The site on this Enterococcus DUF1093 domain-containing protein posed a problem of polar recognition. Its strands and loops were rich in carboxylates and hydroxyls, with few hydrophobic side chains, so a binder had to compensate for the water it displaced.

Target sequence: MKKILVTLGMLILAVGGYFGYKYYANTYQAVTAYALTPEKVPTAHQTVDQSGNKIDGWTSYDYTFEFIKQNGEKEIMTYELSGENVTPFAPNTLIKAEISHTRIVSGPNEIKQSEIPATILAELE

Starting nanobody (VHH): AVQLQASGGGFVQPGGSLRLSCAASGFTFSYYDMGWFRQAPGKEREFVSYISRGGGITYYEDSVKGRFTISRDNSKNTVYLQMNSLRAEDTATYYCAAFFPFRGLSVGDGYDYWGQGTQVTVSS

All structures and changes in binding described here were predicted by computation, not measured. Numbering ran sequentially along each chain, not by an antibody scheme. Every mutation was in the binder, and each candidate was compared with the parent sequence, the best design up to that point.

The first candidate, p.Leu105His + p.Ser106Trp in CDR3, was a poorer predicted binder than the start. Neither sequence could be placed reliably on the target, so no contacts explained the difference.

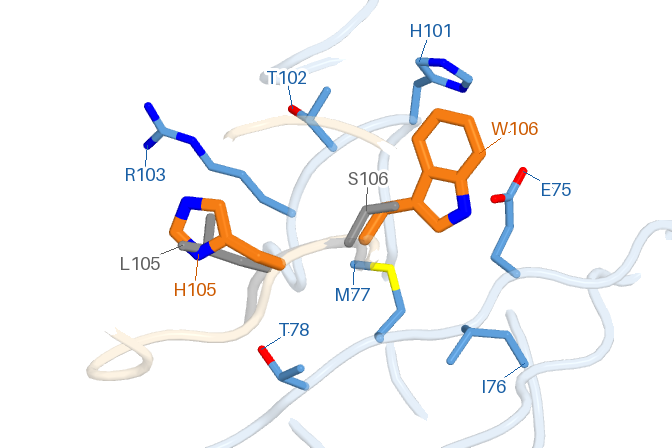
The mutations p.Leu105His + p.Ser106Trp, with old side chains in gray, new ones in orange and target residues, including Met77, Thr78 and Thr102, in blue. Here and below, any dashes link polar atoms that lie close in one sampled model; some don't hold up in repeat predictions, and the text doesn't count them.

With p.Tyr31Ser + p.Leu105Trp, the nanobody was a better predicted binder and became the parent sequence. A defined pose emerged, in which CDR3 Trp105 hydrogen-bonded through its backbone to target Thr78 and lay against target Arg103, while CDR1 Ser31 only grazed target Val48. Either mutation could have been responsible.

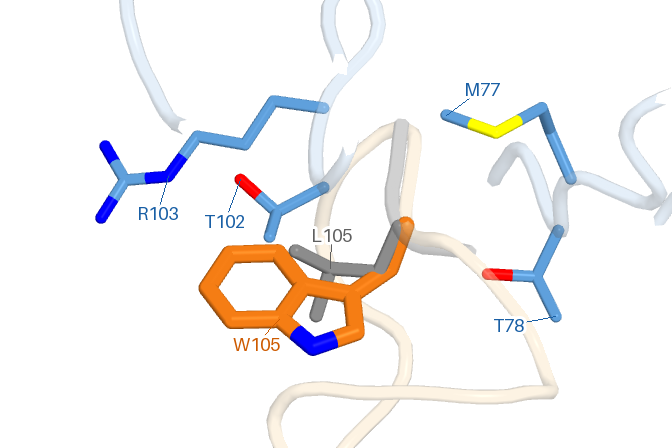
The p.Leu105Trp mutation beside target Met77, Thr78, Thr102 and Arg103.

The pair p.Tyr50Lys + p.Phe100Ile was predicted to be severely damaging. In the parent sequence, CDR2 Tyr50 rested on target Thr78 and CDR3 Phe100 on target Asp49 and Gln50. Without these rings the pose became uncertain, suggesting that at least one helped seat the binder.

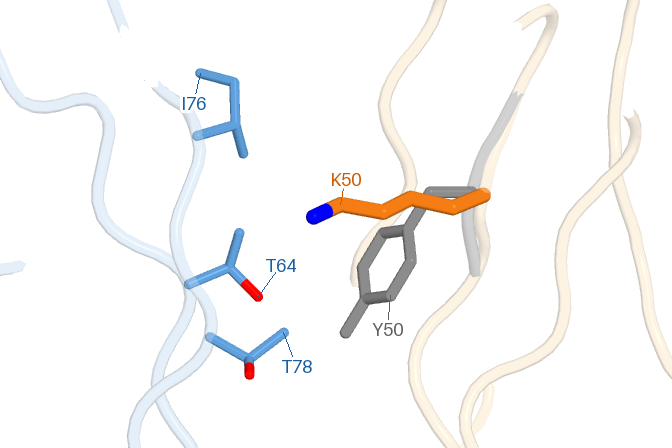
The p.Tyr50Lys mutation laid onto the earlier pose, with target Thr64, Ile76 and Thr78.

In CDR3, p.Val107Ile was predicted to be advantageous and was kept. Both residues formed a main-chain hydrogen bond with target Ile76 and packed against it. The extra carbon probably covered this hydrophobic spot more fully.

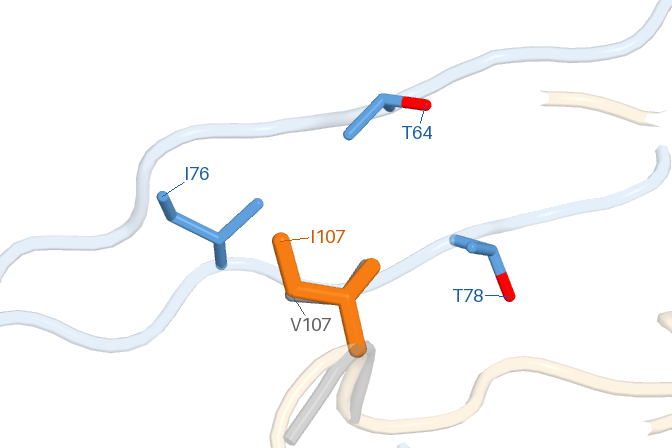
The p.Val107Ile mutation near target Thr64, Ile76 and Thr78.

Further along that loop, p.Gly108Arg + p.Asp109Glu gave a better predicted binder, which was carried forward. Arg108 brushed target Glu75, where glycine had made no lasting contact, and Glu109 leaned on target Thr102 as aspartate had. Charge attraction may have helped, although no salt bridge appeared.

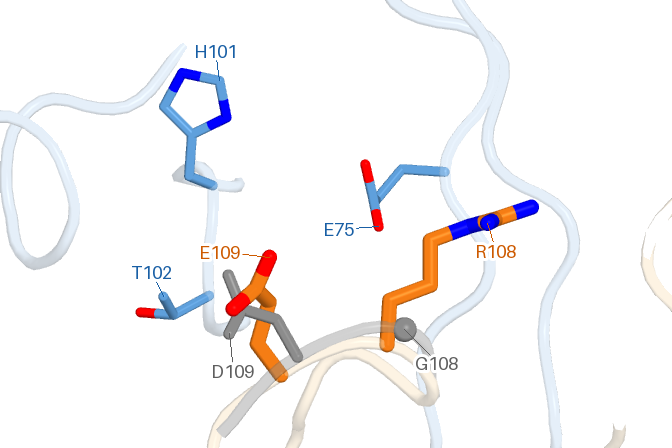
Target Glu75, His101 and Thr102 around p.Gly108Arg + p.Asp109Glu.

The CDR2 candidate p.Arg53Tyr + p.Tyr59Ile was a far poorer predicted binder. Arg53 had hydrogen-bonded to target His45 and formed salt bridges with target Asp62 and Glu80. Neutral tyrosine hydrogen-bonded to the histidine and aspartate but could not pair charges. Ile59 retained packing on target Ile76 but lost target Thr64 and Glu66, including a hydrogen bond to the latter. CDR1 also lost contacts with target Gln50 and Gly52.

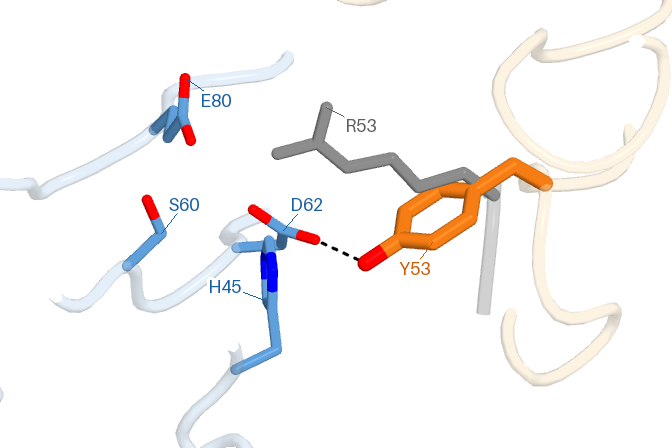
The p.Arg53Tyr mutation among target His45, Asp62 and Glu80.

Combining p.Arg53Lys + p.Trp105Leu was predicted to be damaging. Lysine preserved the salt bridges but not the hydrogen bond to target His45, while leucine preserved the backbone bonds to target Thr78 but not the packing on target Arg103. Either loss might have outweighed a new contact between binder Tyr32 and target Gln50.

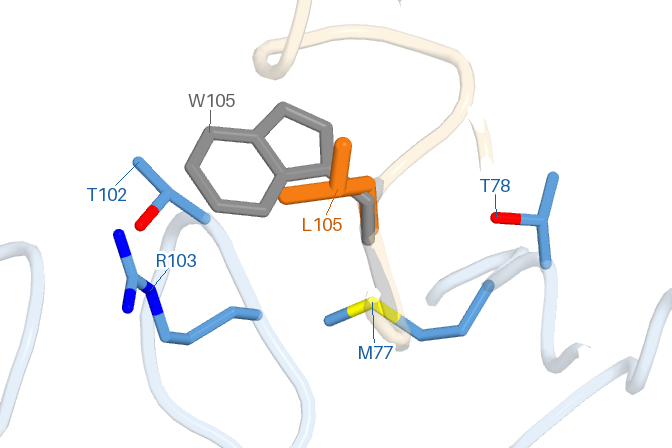
The p.Trp105Leu mutation beside target Thr78 and Arg103.

On its own, p.Phe100Tyr made a poorer predicted binder. The ring still lay on target Asp49 and Gln50 and gained a hydrogen bond to the backbone of target Val48, but binder Thr28 lost its packing on target Gly52. The hydroxyl may have cost more in desolvation or displacement than its bond returned.

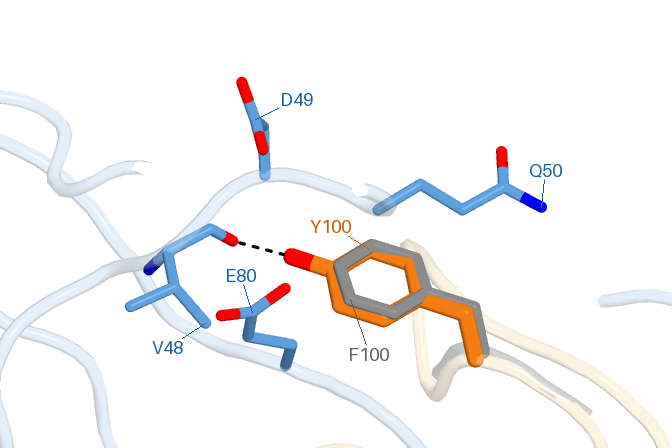
Target Val48, Asp49 and Gln50 around p.Phe100Tyr.

The mutations p.Asp33Glu + p.Tyr50Asn were predicted to be damaging. In CDR1, the longer Glu33 packed on and hydrogen-bonded to target Thr78, which aspartate had scarcely reached, but Asn50 lost the tyrosine's contact there. Binder Ile57 and Tyr59 also disengaged from target Thr64 and Glu66, respectively, so the ring may have supported the surrounding CDR2 surface.

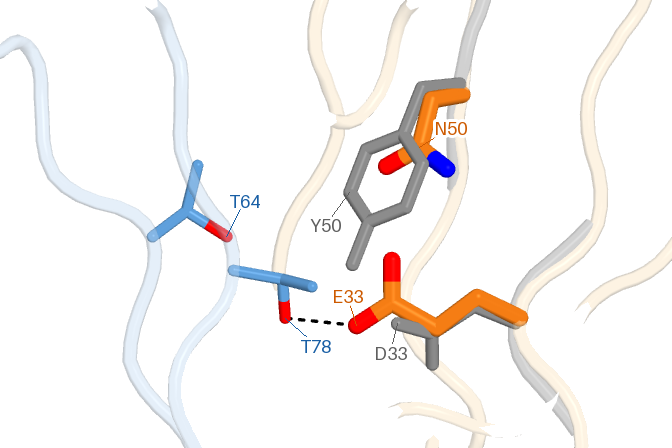
The p.Asp33Glu + p.Tyr50Asn pair with target Thr64 and Thr78.

A better predicted binder came from p.Phe102Ser + p.Trp105Gly in CDR3, and it became the parent sequence. Position 102 remained marginally in touch with target Glu80. Gly105 gave up packing on target Arg103 yet kept the backbone bonds to target Thr78, so the indole appeared dispensable. The contacts did not explain the gain.

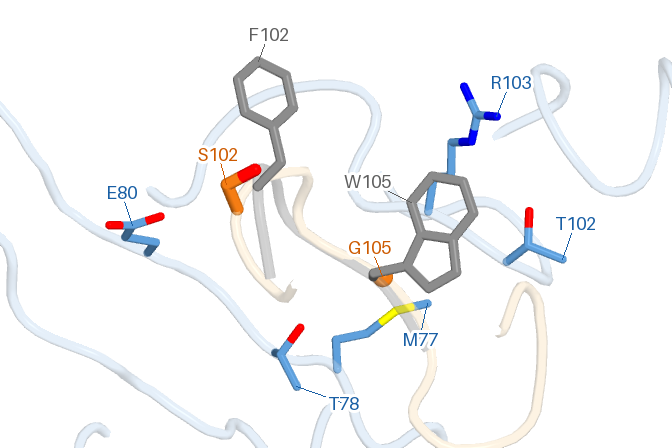
The p.Phe102Ser + p.Trp105Gly pair near target Thr78, Glu80 and Arg103.

Next, p.Arg53His + p.Phe100Leu was predicted to be damaging. Histidine hydrogen-bonded to target Asp62 but formed no salt bridges. Leucine merely skimmed target Gln50, whereas phenylalanine had covered target Val48 through Gln50. Binder Tyr50 gained a hydrogen bond to target Thr64, but CDR3 lost a backbone bond to target Ile104 and packing on target Met77.

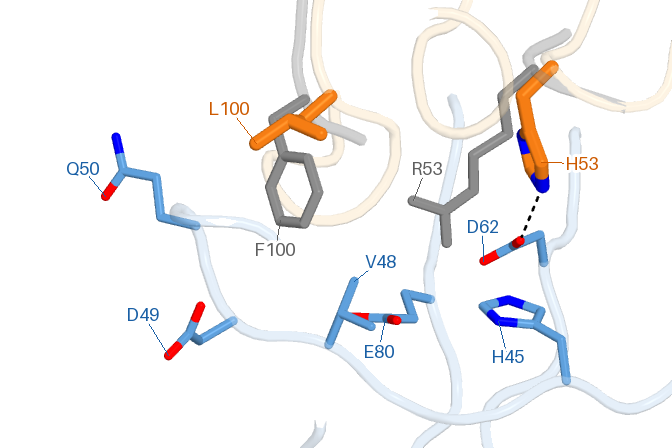
The p.Arg53His + p.Phe100Leu pair with target His45, Gln50, Asp62 and Glu80.

The CDR3 pair p.Gly105Asp + p.Tyr113His was predicted to be tolerated, about level with the parent sequence, and was not adopted. Asp105 maintained the bonds to target Thr78, consistent with a position that worked mainly through its backbone. His113 shed only a faint contact with target Gln50.

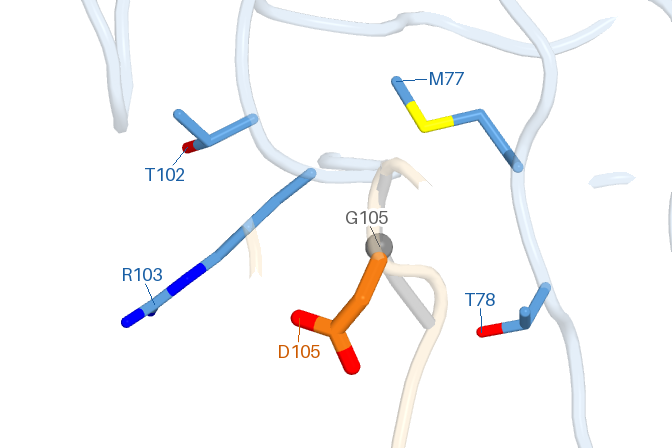
The p.Gly105Asp mutation beside target Met77, Thr78 and Arg103.

The single mutation p.Arg53Asn produced a much poorer predicted binder. Short, neutral asparagine hardly reached target Asp62, and the salt bridges and the bond to target His45 disappeared. New packing of binder Ser102 on target Glu80 did not compensate. This candidate isolated the importance of Arg53, which probably lay in its reach and charge.

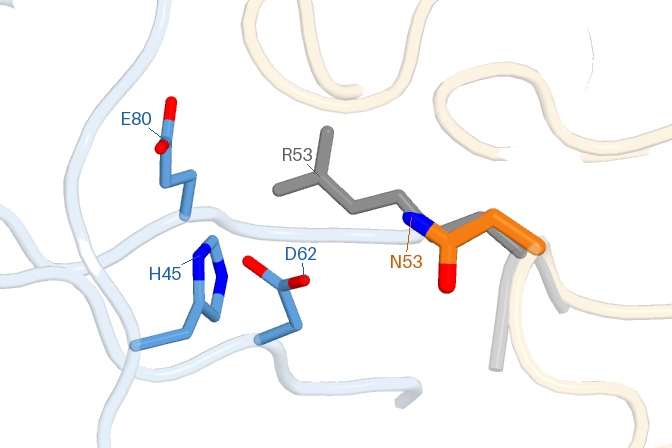
Target His45, Asp62 and Glu80 around p.Arg53Asn.

For p.Arg53His + p.Ile107Val, the predicted effect was strongly damaging. His53 simply rested against target Asp62, without the arginine's polar bonds. Val107 kept its contacts with target Ile76 but reversed an earlier favorable mutation. Binder Tyr59 also lost target Thr64, and binder Gly104 lost its backbone bond to target Ile104.

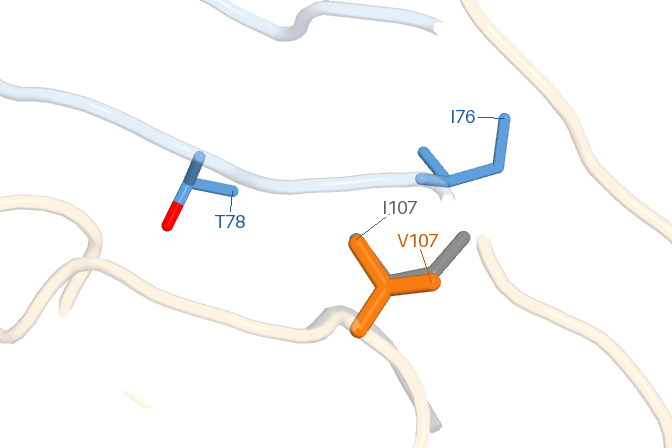
The p.Ile107Val mutation next to target Ile76 and Thr78.

The candidate p.Ser31Asp + p.Tyr59Trp + p.Gly104Tyr, spanning all three CDRs, was a far poorer predicted binder. Asp31 settled onto target Val48, and Trp59 added packing on target Glu66. Tyr104 kept the backbone bond to target Ile104, packed there and on target Tyr79 and Glu80, and hydrogen-bonded to that glutamate's backbone. These richer contacts did not account for the result, though replacing glycine might have strained the loop.

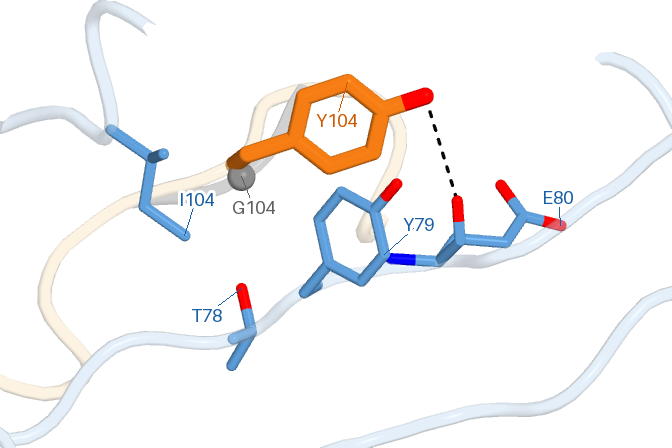
The p.Gly104Tyr mutation with target Tyr79, Glu80 and Ile104.

Together, p.Arg53Lys + p.Ser102Tyr + p.Gly104Ile were predicted to be highly damaging. Lys53 bridged only to target Asp62, and the new isoleucine traded glycine's backbone bond for packing on target Tyr79 and Ile104. Tyr102 spread over target Val48, Asp49 and Glu80, while binder Arg103 and Arg108 gained polar links to target Thr78 and Glu75, respectively. The lost bonds plausibly mattered more than these additions.

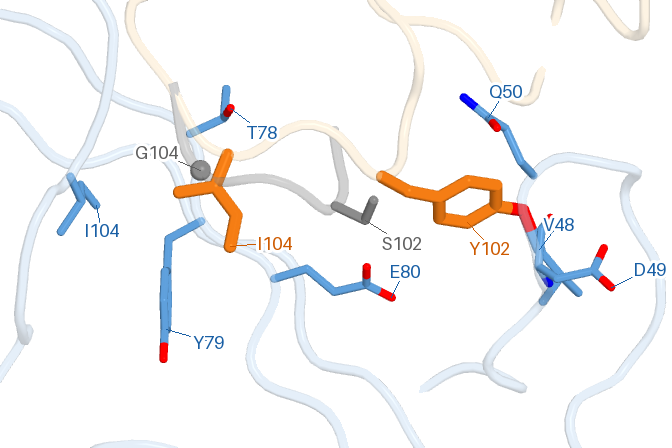
The p.Ser102Tyr + p.Gly104Ile pair among target Val48, Asp49, Tyr79, Glu80 and Ile104.

Across CDR1 and CDR2, p.Thr28Ser + p.Gly54Ser + p.Ile57Thr was predicted to be advantageous and was retained. Ser28 still skirted target Ser51 and Gly52, Ser54 made no persistent contact, and Thr57 packed on target Thr64 as isoleucine had. Binder Arg103 newly packed against target Arg103 despite their like charges. The cause was unclear, although threonine may have better suited the polar surroundings.

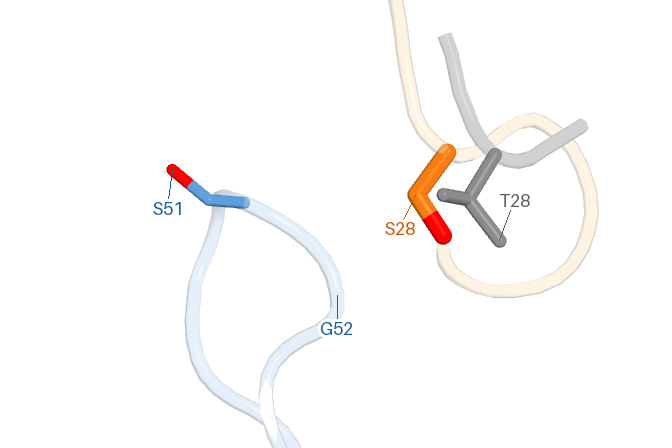
The p.Thr28Ser mutation near target Ser51 and Gly52.

That candidate was the best overall, a far better predicted binder than the start, with a confidently modelled interface. It carried p.Thr28Ser + p.Tyr31Ser + p.Gly54Ser + p.Ile57Thr + p.Phe102Ser + p.Leu105Gly + p.Val107Ile + p.Gly108Arg + p.Asp109Glu.

Final sequence: AVQLQASGGGFVQPGGSLRLSCAASGFSFSSYDMGWFRQAPGKEREFVSYISRSGGTTYYEDSVKGRFTISRDNSKNTVYLQMNSLRAEDTATYYCAAFFPSRGGSIREGYDYWGQGTQVTVSS

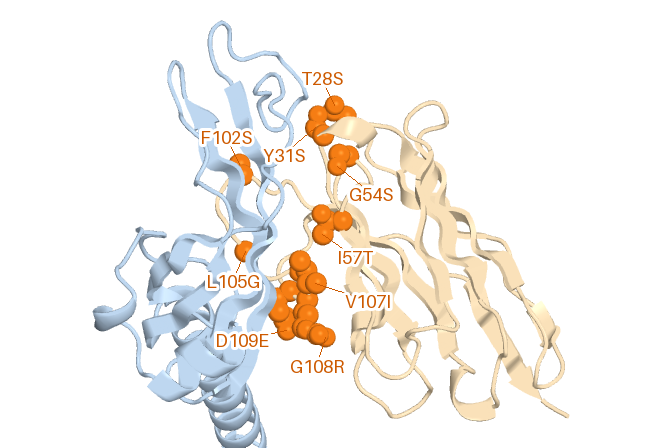
The whole final complex, with the target in pale blue, the binder in pale orange and side chains that differ from the start as orange spheres.

The predictions favored a binder whose CDR3 paired its backbone with the target's: Gly104 with target Ile104, Gly105 with target Thr78, Ser106 with target Thr102 and Ile107 with target Ile76. Isoleucine was preferred over valine at 107, and position 105 needed no large side chain. In CDR2, they favored Arg53, the only residue tried there that engaged target His45, Asp62 and Glu80 together. Aromatic rings completed the surface, with Tyr50 on target Thr78, Tyr59 across target Thr64, Glu66 and Ile76, and Phe100 on target Asp49 and Gln50. Small polar residues at binder positions 31, 57 and 102, along with Arg108 and Glu109, were favored only as parts of combinations.

The predictions argued against replacing Arg53 or adding a hydroxyl to Phe100 and, less directly, against removing the rings at binder positions 50, 59 and 100 or putting bulk at 104. Extra contacts alone did not reliably improve predicted binding.